# Substitutions in a minibinder against a TlpA family reductase

The site on this TlpA family protein disulfide reductase from Sedimenticola mixes nonpolar side chains, charged groups and exposed loop backbone. A binder must displace water from this surface while compensating the polar groups it buries. All structures and binding outcomes here are computed predictions, not experimental measurements.

Target sequence: MRLFQLEQATPVVPAPGLALPGLDGTMHQLSDYQGQVVVINFWSTWCAPCRREMPALEKAWQRLKPAGVVVLAVAMQDDPEMVRRFLQESGVTFPILLDQDGKASQQWSFSGIPATFVLDKRSRIIYRAMGLREWDSDEIIHRLIELAERE

Starting 91-residue minibinder: DEEGDFEEEFEEYYERFIESAENEKEKERYKKFLKAIRDIYNNGGDFDDLVKLVIDFTEEYFYFYIPPEAFEFLRFIRKFFRERQKERDDR

Co-folded model of the target and the binder:
């Protein structure tokens, strides 16, 4: 698997709903991001490949933010204190959402982690990535910017 | 179901994990990993002990992706350790 490849979703379908608190308790809903490209990453603090891709995801976030692209990372069935500790140690700045019971994540079609979905401005799943990626690669960045520049 | 028997479900995952090994050396490592988890659980170990063991194992075996068999097992194990931790805190 090339680390800069994204799987095109076939067919293109609406994303499942998502309504989860962040570490500070603030609720985030996927509907809050209508009109924006959203990268949704499902991960866990005890998932080594998930942790391994986080620096690239952060660099991607910084490059994509000016284009209005949103990155959301959903911590699955994880202790909030462990998630908070990871955040402090890693320095990632994109929002981390908590799915402590795993129910929100179960609505999404994946069976292993890390799992990442790219949504267009209408909250439809356009790309998928099952497994670690070089998120800050020029190929991925340009593809996501192109998606963000579409109507 | 919260009434799940740790040992019964553990044995089911034990067999699937061992069968997924590509060779005898890998199979032996899987057996040691599974034994370590069972020992931690049976000796009253905590969630932090589990997390460290799981991180080390996933670093060694799953560089790009945690496959379904391992992911399902890890979800099961975390559930039981977290539930027991809550019962201890409530006692």
């Amino acid at each position: 698997m090339r680390l800069f490849q994204l799987e095109q979703a076939t067919p293109v379908v609406p994303a499942p709903g998502l309504a989860l608190p962040g570490l500070d308790g603030t609720m985030h809903q996927l509907s809050d991001y209508q009109g924006q490209v959203v990268v949704i990453n499902f991960w866990s603090t005890w998932c080594a490949p998930c942790r391994r891709e986080m620096p690239a995801l952060e660099k991607a976030w910084q490059r994509l933010k000016p284009a209005g692209v949103v990155v959301l990372a959903v911590a699955m069935q994880d202790d909030p204190e462990m998630v908070r500790r990871f955040l402090q140690e890693s320095g990632v700045t994109f929002p981390i959402l908590l799915d402590q019971d795993g129910k929100a994540s179960q609505q999404w079609s994946f069976s292993g982690i890390p799992a990442t979905f790219v949504l267009d401005k209408r909250s439809r799943i356009i790309y998928r990535a099952m497994g670690l990626r070089e998120w800050d690669s020029d190929e991925i960045i340009h593809r996501l910017i192109e998606l963000a520049e579409r109507e | 179901d919260e009434e799940g028997d740790f040992e019964e479900e553990f044995e089911e995952y034990y067999e699937r994990f061992i069968e997924s090994a590509e060779n005898e050396k890998e199979k032996e490592r899987y057996k040691k990993f599974l034994k370590a988890i069972r020992d931690i659980y049976n000796n009253g170990g905590d969630f932090d002990d589990l997390v460290k063991l799981v991180i080390d194992f996933t670093e060694e075996y799953f560089y790009f992706y945690i496959p379904p068999e391992a992911f399902e097992f890890l979800r099961f194990i975390r559930k039981f350790f977290r539930e027991r931790q809550k019962e201890r805190d409530d006692r």

Each variant is built from and compared with the reference, the best design so far. Residues belong to the binder unless identified as the target's.

## 1. Glu59Gln/Phe71Ala

Prediction places Glu59Gln/Phe71Ala below the reference. Gln59 still meets target Ala48, but where Phe71 covers target Met76, Ser111, Gly112 and Ile113, alanine only grazes the serine. Losing the ring probably leaves this patch underfilled.

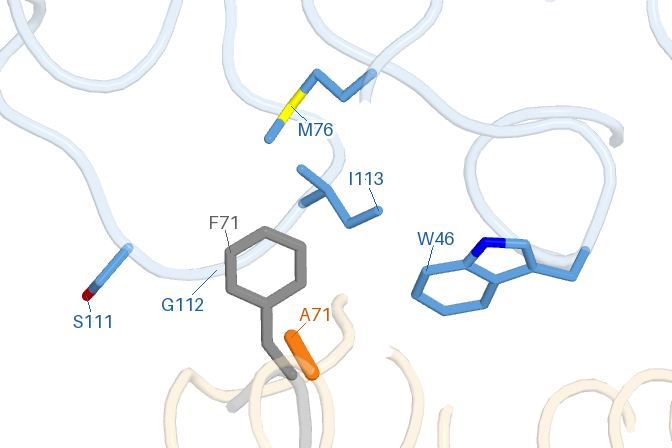
Phe71Ala near target Met76, Ser111 and Ile113, with the old side chain gray, the new orange and target residues blue. Dashes in these pictures mark polar contacts in a single prediction; the description keeps to bonds found in a majority of the models.

## 2. Thr58Asp/Phe62Leu/Phe64Met

With Thr58Asp/Phe62Leu/Phe64Met, predicted binding is weaker. In the reference, Thr58 hydrogen-bonds to the backbone of target Ala48, Phe62 makes marginal contact, and Phe64 rests against target Leu3. The variant cannot be placed reliably, so its contacts offer no explanation.

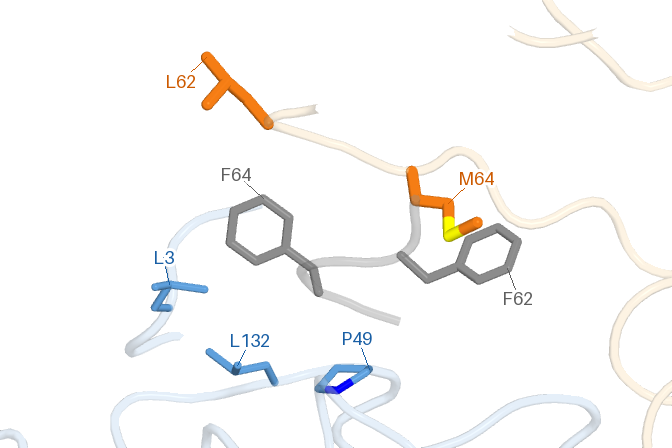
Phe64Met and Phe62Leu, overlaid on the reference pose, near target Leu3, Pro49 and Leu132.

## 3. Asp48Val/Tyr63Glu

Modelled in complex, Asp48Val/Tyr63Glu seems no different as a binder and is not retained. Position 48 loses only a glancing contact with target Met82. Glu63 keeps the backbone hydrogen bond to target Arg52, suggesting that the tyrosine ring is dispensable.

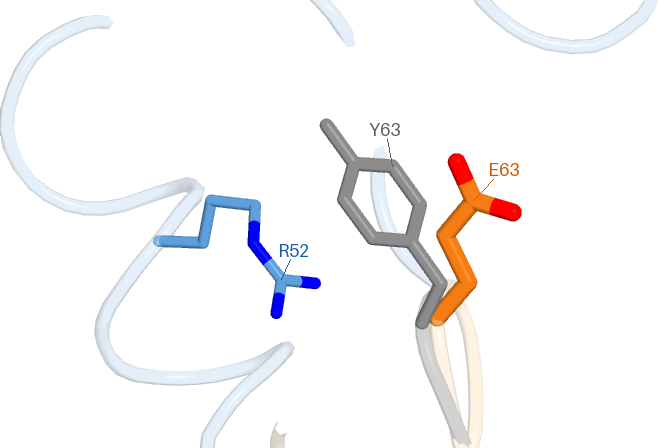
Tyr63Glu beside target Arg52.

## 4. Val54Trp/Phe64Asp

Computation ranks Val54Trp/Phe64Asp below the reference. Trp54 adds a hydrogen bond to the backbone of target Trp46. Asp64 preserves backbone pairing with target Leu132 but loses target Leu3, and a carboxylate may be costly beside these leucines.

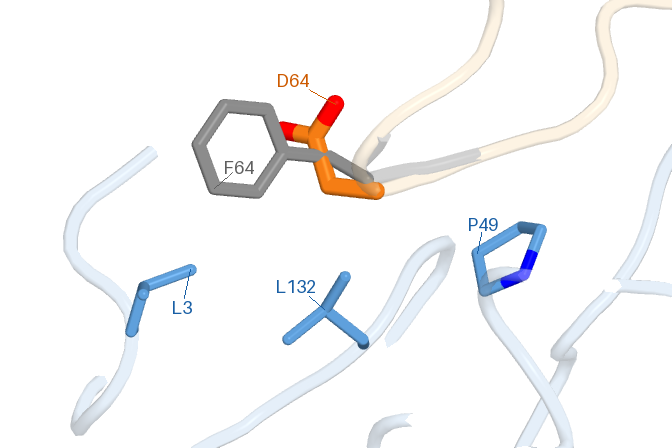
Phe64Asp near target Leu3, Pro49 and Leu132.

## 5. Tyr65Glu/Pro68Asn/Arg82Met

The binder with Tyr65Glu/Pro68Asn/Arg82Met is predicted to be weaker. Tyr65 lies across target Gly112, Ile113, Met130 and Gly131, whereas glutamate only hydrogen-bonds to the last. Asn68 adds hydrogen bonds to target backbone, and position 82 stays peripheral. The polar gains apparently cannot replace the lost packing.

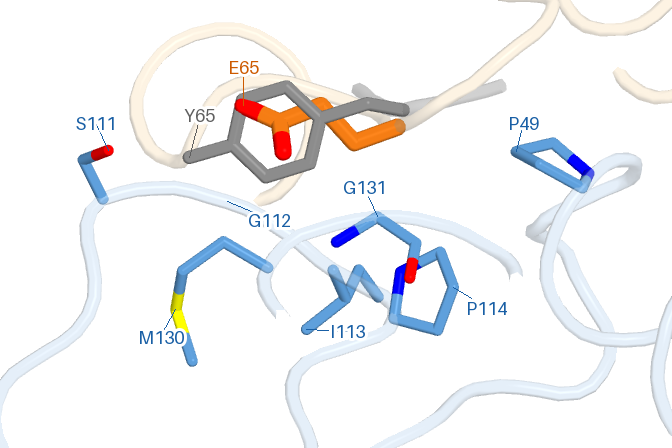
Tyr65Glu near target Gly112, Ile113, Met130 and Gly131.

## 6. Val54Leu/Tyr63Pro

The modelled Val54Leu/Tyr63Pro variant appears to bind far more strongly and becomes the reference. Leu54 still contacts target Trp46, and Pro63 keeps the backbone bond to target Arg52. Elsewhere, Asp48 gains a salt bridge with target Arg85, while Val51 and Ile55 reach target Met82 and Arg51, respectively. Leucine may seat its helix better and proline may stiffen the loop, but their contributions cannot be separated.

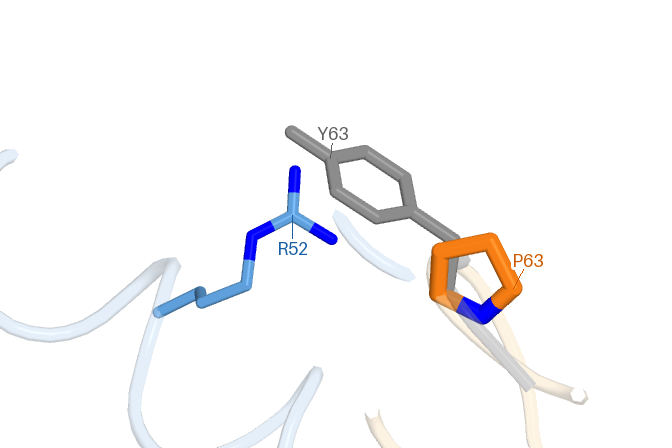
Tyr63Pro beside target Arg52.

## 7. Pro63Asn/Pro68Ala/Arg78Val

Prediction places Pro63Asn/Pro68Ala/Arg78Val above the reference, and all three substitutions are carried forward alongside Leu54. Asn63 retains the backbone bond to target Arg52, so that bond does not require proline. Ala68 still meets target Ser111. Val78 stays against target Trp46 and replaces a hydrogen bond to target Gln77 with packing, while Phe47 gains target Asp79 and Met82. A compact side chain at 78 may allow a closer fit.

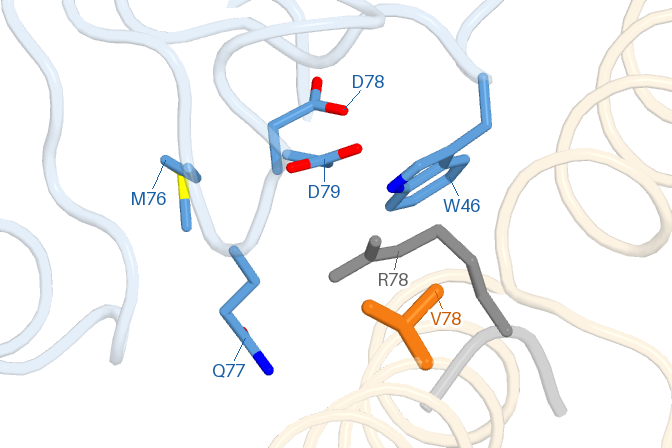
Arg78Val near target Trp46, Met76 and Gln77.

## 8. Tyr65Phe/Leu74Gly

With Tyr65Phe/Leu74Gly, expected binding falls. Phe65 keeps the ring contacts but, lacking a hydroxyl, loses the hydrogen bond to the backbone of target Gly112. Gly74 nearly abandons target Trp46 and may also loosen its helix.

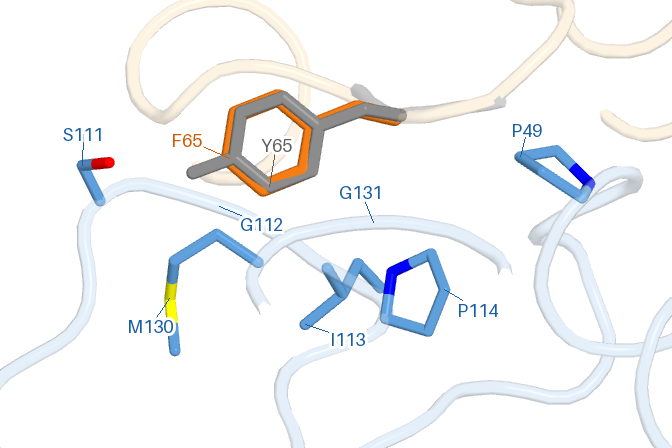
Tyr65Phe near target Gly112, Ile113 and Met130.

## 9. Phe64Asp/Phe71Arg

Modelled against the target, Phe64Asp/Phe71Arg seems a much weaker binder. Asp64 again loses target Leu3. Arg71 hydrogen-bonds to the backbone of target Ser111 but gives up target Trp46 and Gly112. Both substitutions put charge on largely nonpolar surface, probably at a desolvation cost.

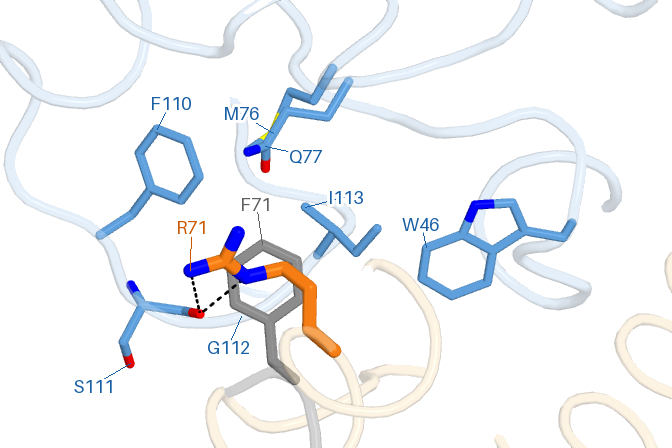
Phe71Arg near target Trp46, Met76, Ser111 and Ile113.

## 10. Phe64Asp/Tyr65Phe/Ala68Met

Computation puts Phe64Asp/Tyr65Phe/Ala68Met below the reference. Asp64 forms a salt bridge with target Arg52, and Met68 spreads over target Phe110, Ser111 and Gly112. These gains seem insufficient to offset losing the target Leu3 contact and the Tyr65 hydrogen bond.

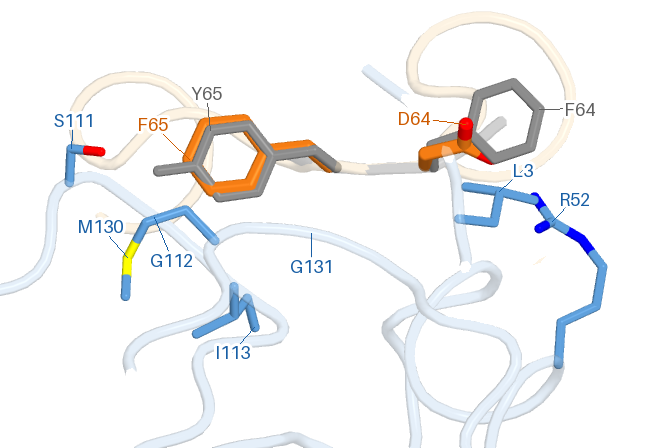
Tyr65Phe and Phe64Asp near target Leu3, Arg52 and Gly112.

## 11. Phe64Asp/Val78Met

The binder with Phe64Asp/Val78Met is predicted to be far weaker. Position 64 loses target Leu3, position 78 loses target Gln77, and Arg82 loses its hydrogen bond to the backbone of target Gln100. The longer methionine may disturb this edge of the interface.

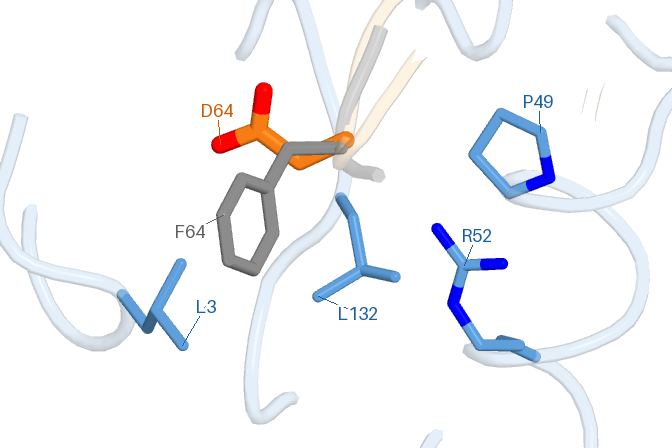
Phe64Asp near target Leu3, Arg52 and Leu132.

## 12. Phe64Asp/Phe71Arg/Leu74Gly

In the modelled complex, Phe64Asp/Phe71Arg/Leu74Gly appears to bind more weakly. Asp64 lacks the target Leu3 contact, while Arg71 and Gly74 both retreat from target Trp46, plausibly leaving it poorly covered. The contacts do not clearly explain why the decline is smaller than in variant 9.

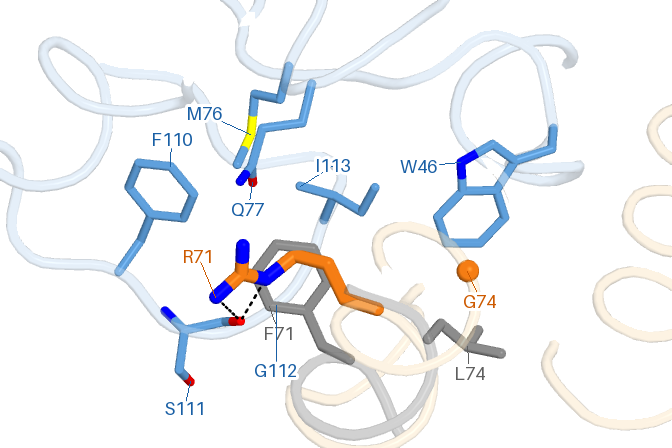
Phe71Arg and Leu74Gly near target Trp46, Met76 and Ser111.

## 13. Val51Gln/Phe71Arg/Val78Met

Prediction ranks Val51Gln/Phe71Arg/Val78Met below the reference. Gln51 trades target Met82 for a hydrogen bond to target Thr45, Arg71 leaves the phenylalanine's patch for target Phe110 and Gln77, and Met78 makes only faint contact. The whole binder shifts, breaking the Asn63 bond to target Arg52, so the cause may not be local.

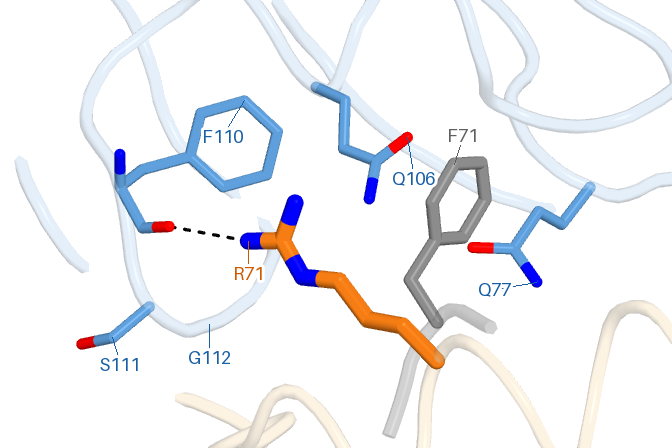
Phe71Arg near target Gln77, Phe110 and Ser111, with the reference overlaid on the new pose.

## 14. Tyr65Phe/Val78Met

With Tyr65Phe/Val78Met, computed binding is much weaker. Phe65 forfeits the hydrogen bond to target Gly112, and Met78 keeps target Trp46 but loses target Gln77. Both changes are chemically mild, which suggests that precise fit matters as well as hydrophobicity.

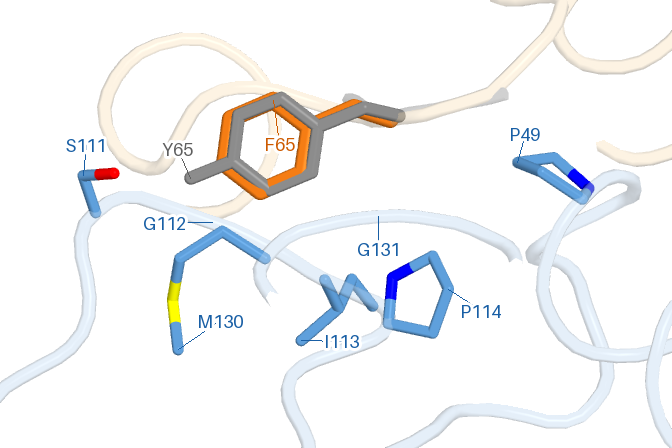
Tyr65Phe near target Ser111, Gly112 and Ile113.

## 15. Tyr65Phe/Phe71Arg

The modelled Tyr65Phe/Phe71Arg variant seems a far weaker binder. The hydrogen bond from position 65 disappears, and the broad contact at 71 shrinks to target Ile113 alone. Both original rings engage target Gly112, so replacing them together probably loosens the hold on that loop.

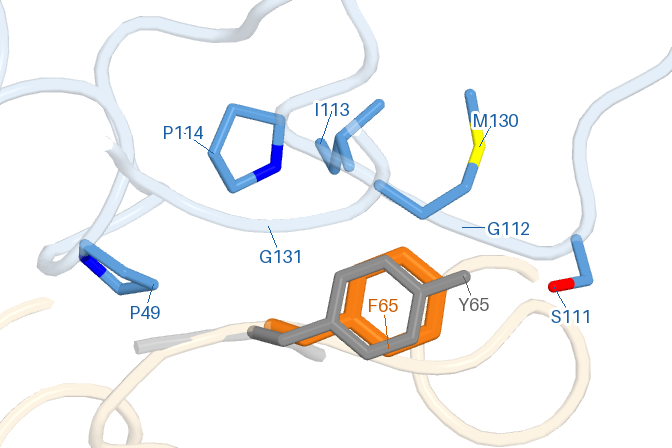
Tyr65Phe near target Gly112, Ile113 and Gly131.

## 16. Phe47Val/Phe71Asp/Val78Ala

Computation places Phe47Val/Phe71Asp/Val78Ala far below the reference. Val47 loses target Asp79 and Met82, Ala78 loses target Trp46 and Gln77, and Asp71 retains only target Ile113. Lost packing and a charge beside nonpolar surface are the likely causes.

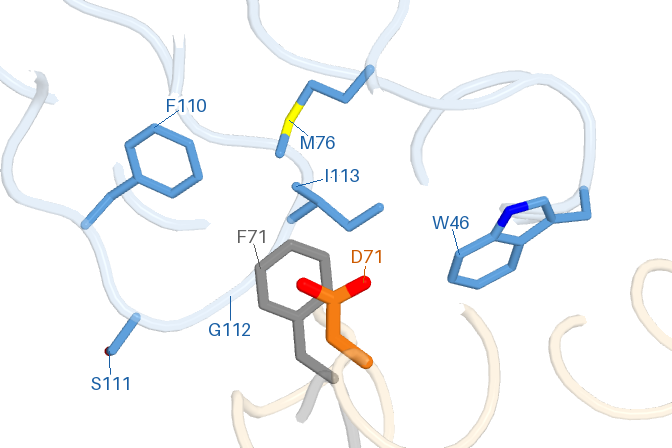
Phe71Asp near target Trp46, Met76 and Ile113.

## Final design and target preferences

The best design is variant 7, which differs from the start by Val54Leu/Tyr63Asn/Pro68Ala/Arg78Val. Its interface is modelled with confidence, and its predicted binding is far stronger than the starting design's.

Final sequence: DEEGDFEEEFEEYYERFIESAENEKEKERYKKFLKAIRDIYNNGGDFDDLVKLLIDFTEEYFNFYIPAEAFEFLRFIVKFFRERQKERDDR

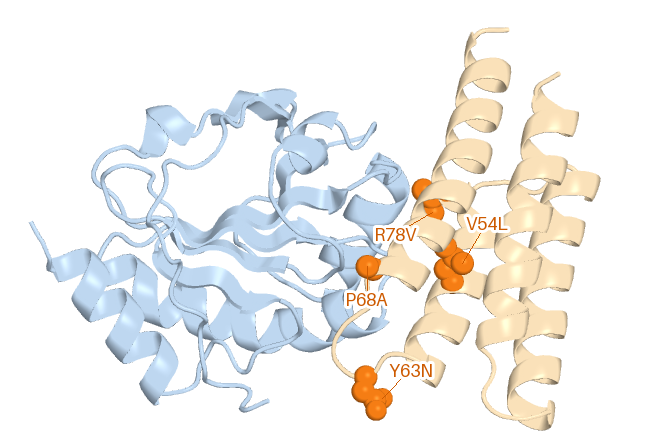
The final complex, with the target pale blue, the binder pale orange and side chains that differ from the start as orange spheres.

Every variant combines substitutions, so individual preferences are inferences. The predictions favor nonpolar side chains around target Trp46, supplied by Val51, Leu54, Ile55, Ile66, Phe71, Leu74 and a compact Val78. They also favor aromatic rings at 64, 65 and 71: Phe64 against target Leu3 and Leu132, Tyr65 with its hydrogen bond to target Gly112, and Phe71 over target Met76 and Ile113.

Backbone hydrogen bonds from positions 63, 64 and 66 attach the binder loop to target Arg52, Leu132 and Ile113, respectively, which may explain why position 63 accepts varied side chains. Charged residues find polar partners, with Asp48 at target Arg85, Glu59 at target Arg52 and Arg82 at target Gln100.

The predictions disfavor designs with charge at 64, 65 or 71, phenylalanine at 65, alanine at 71, glycine at 74 or methionine at 78, even when those designs gain new hydrogen bonds or a salt bridge.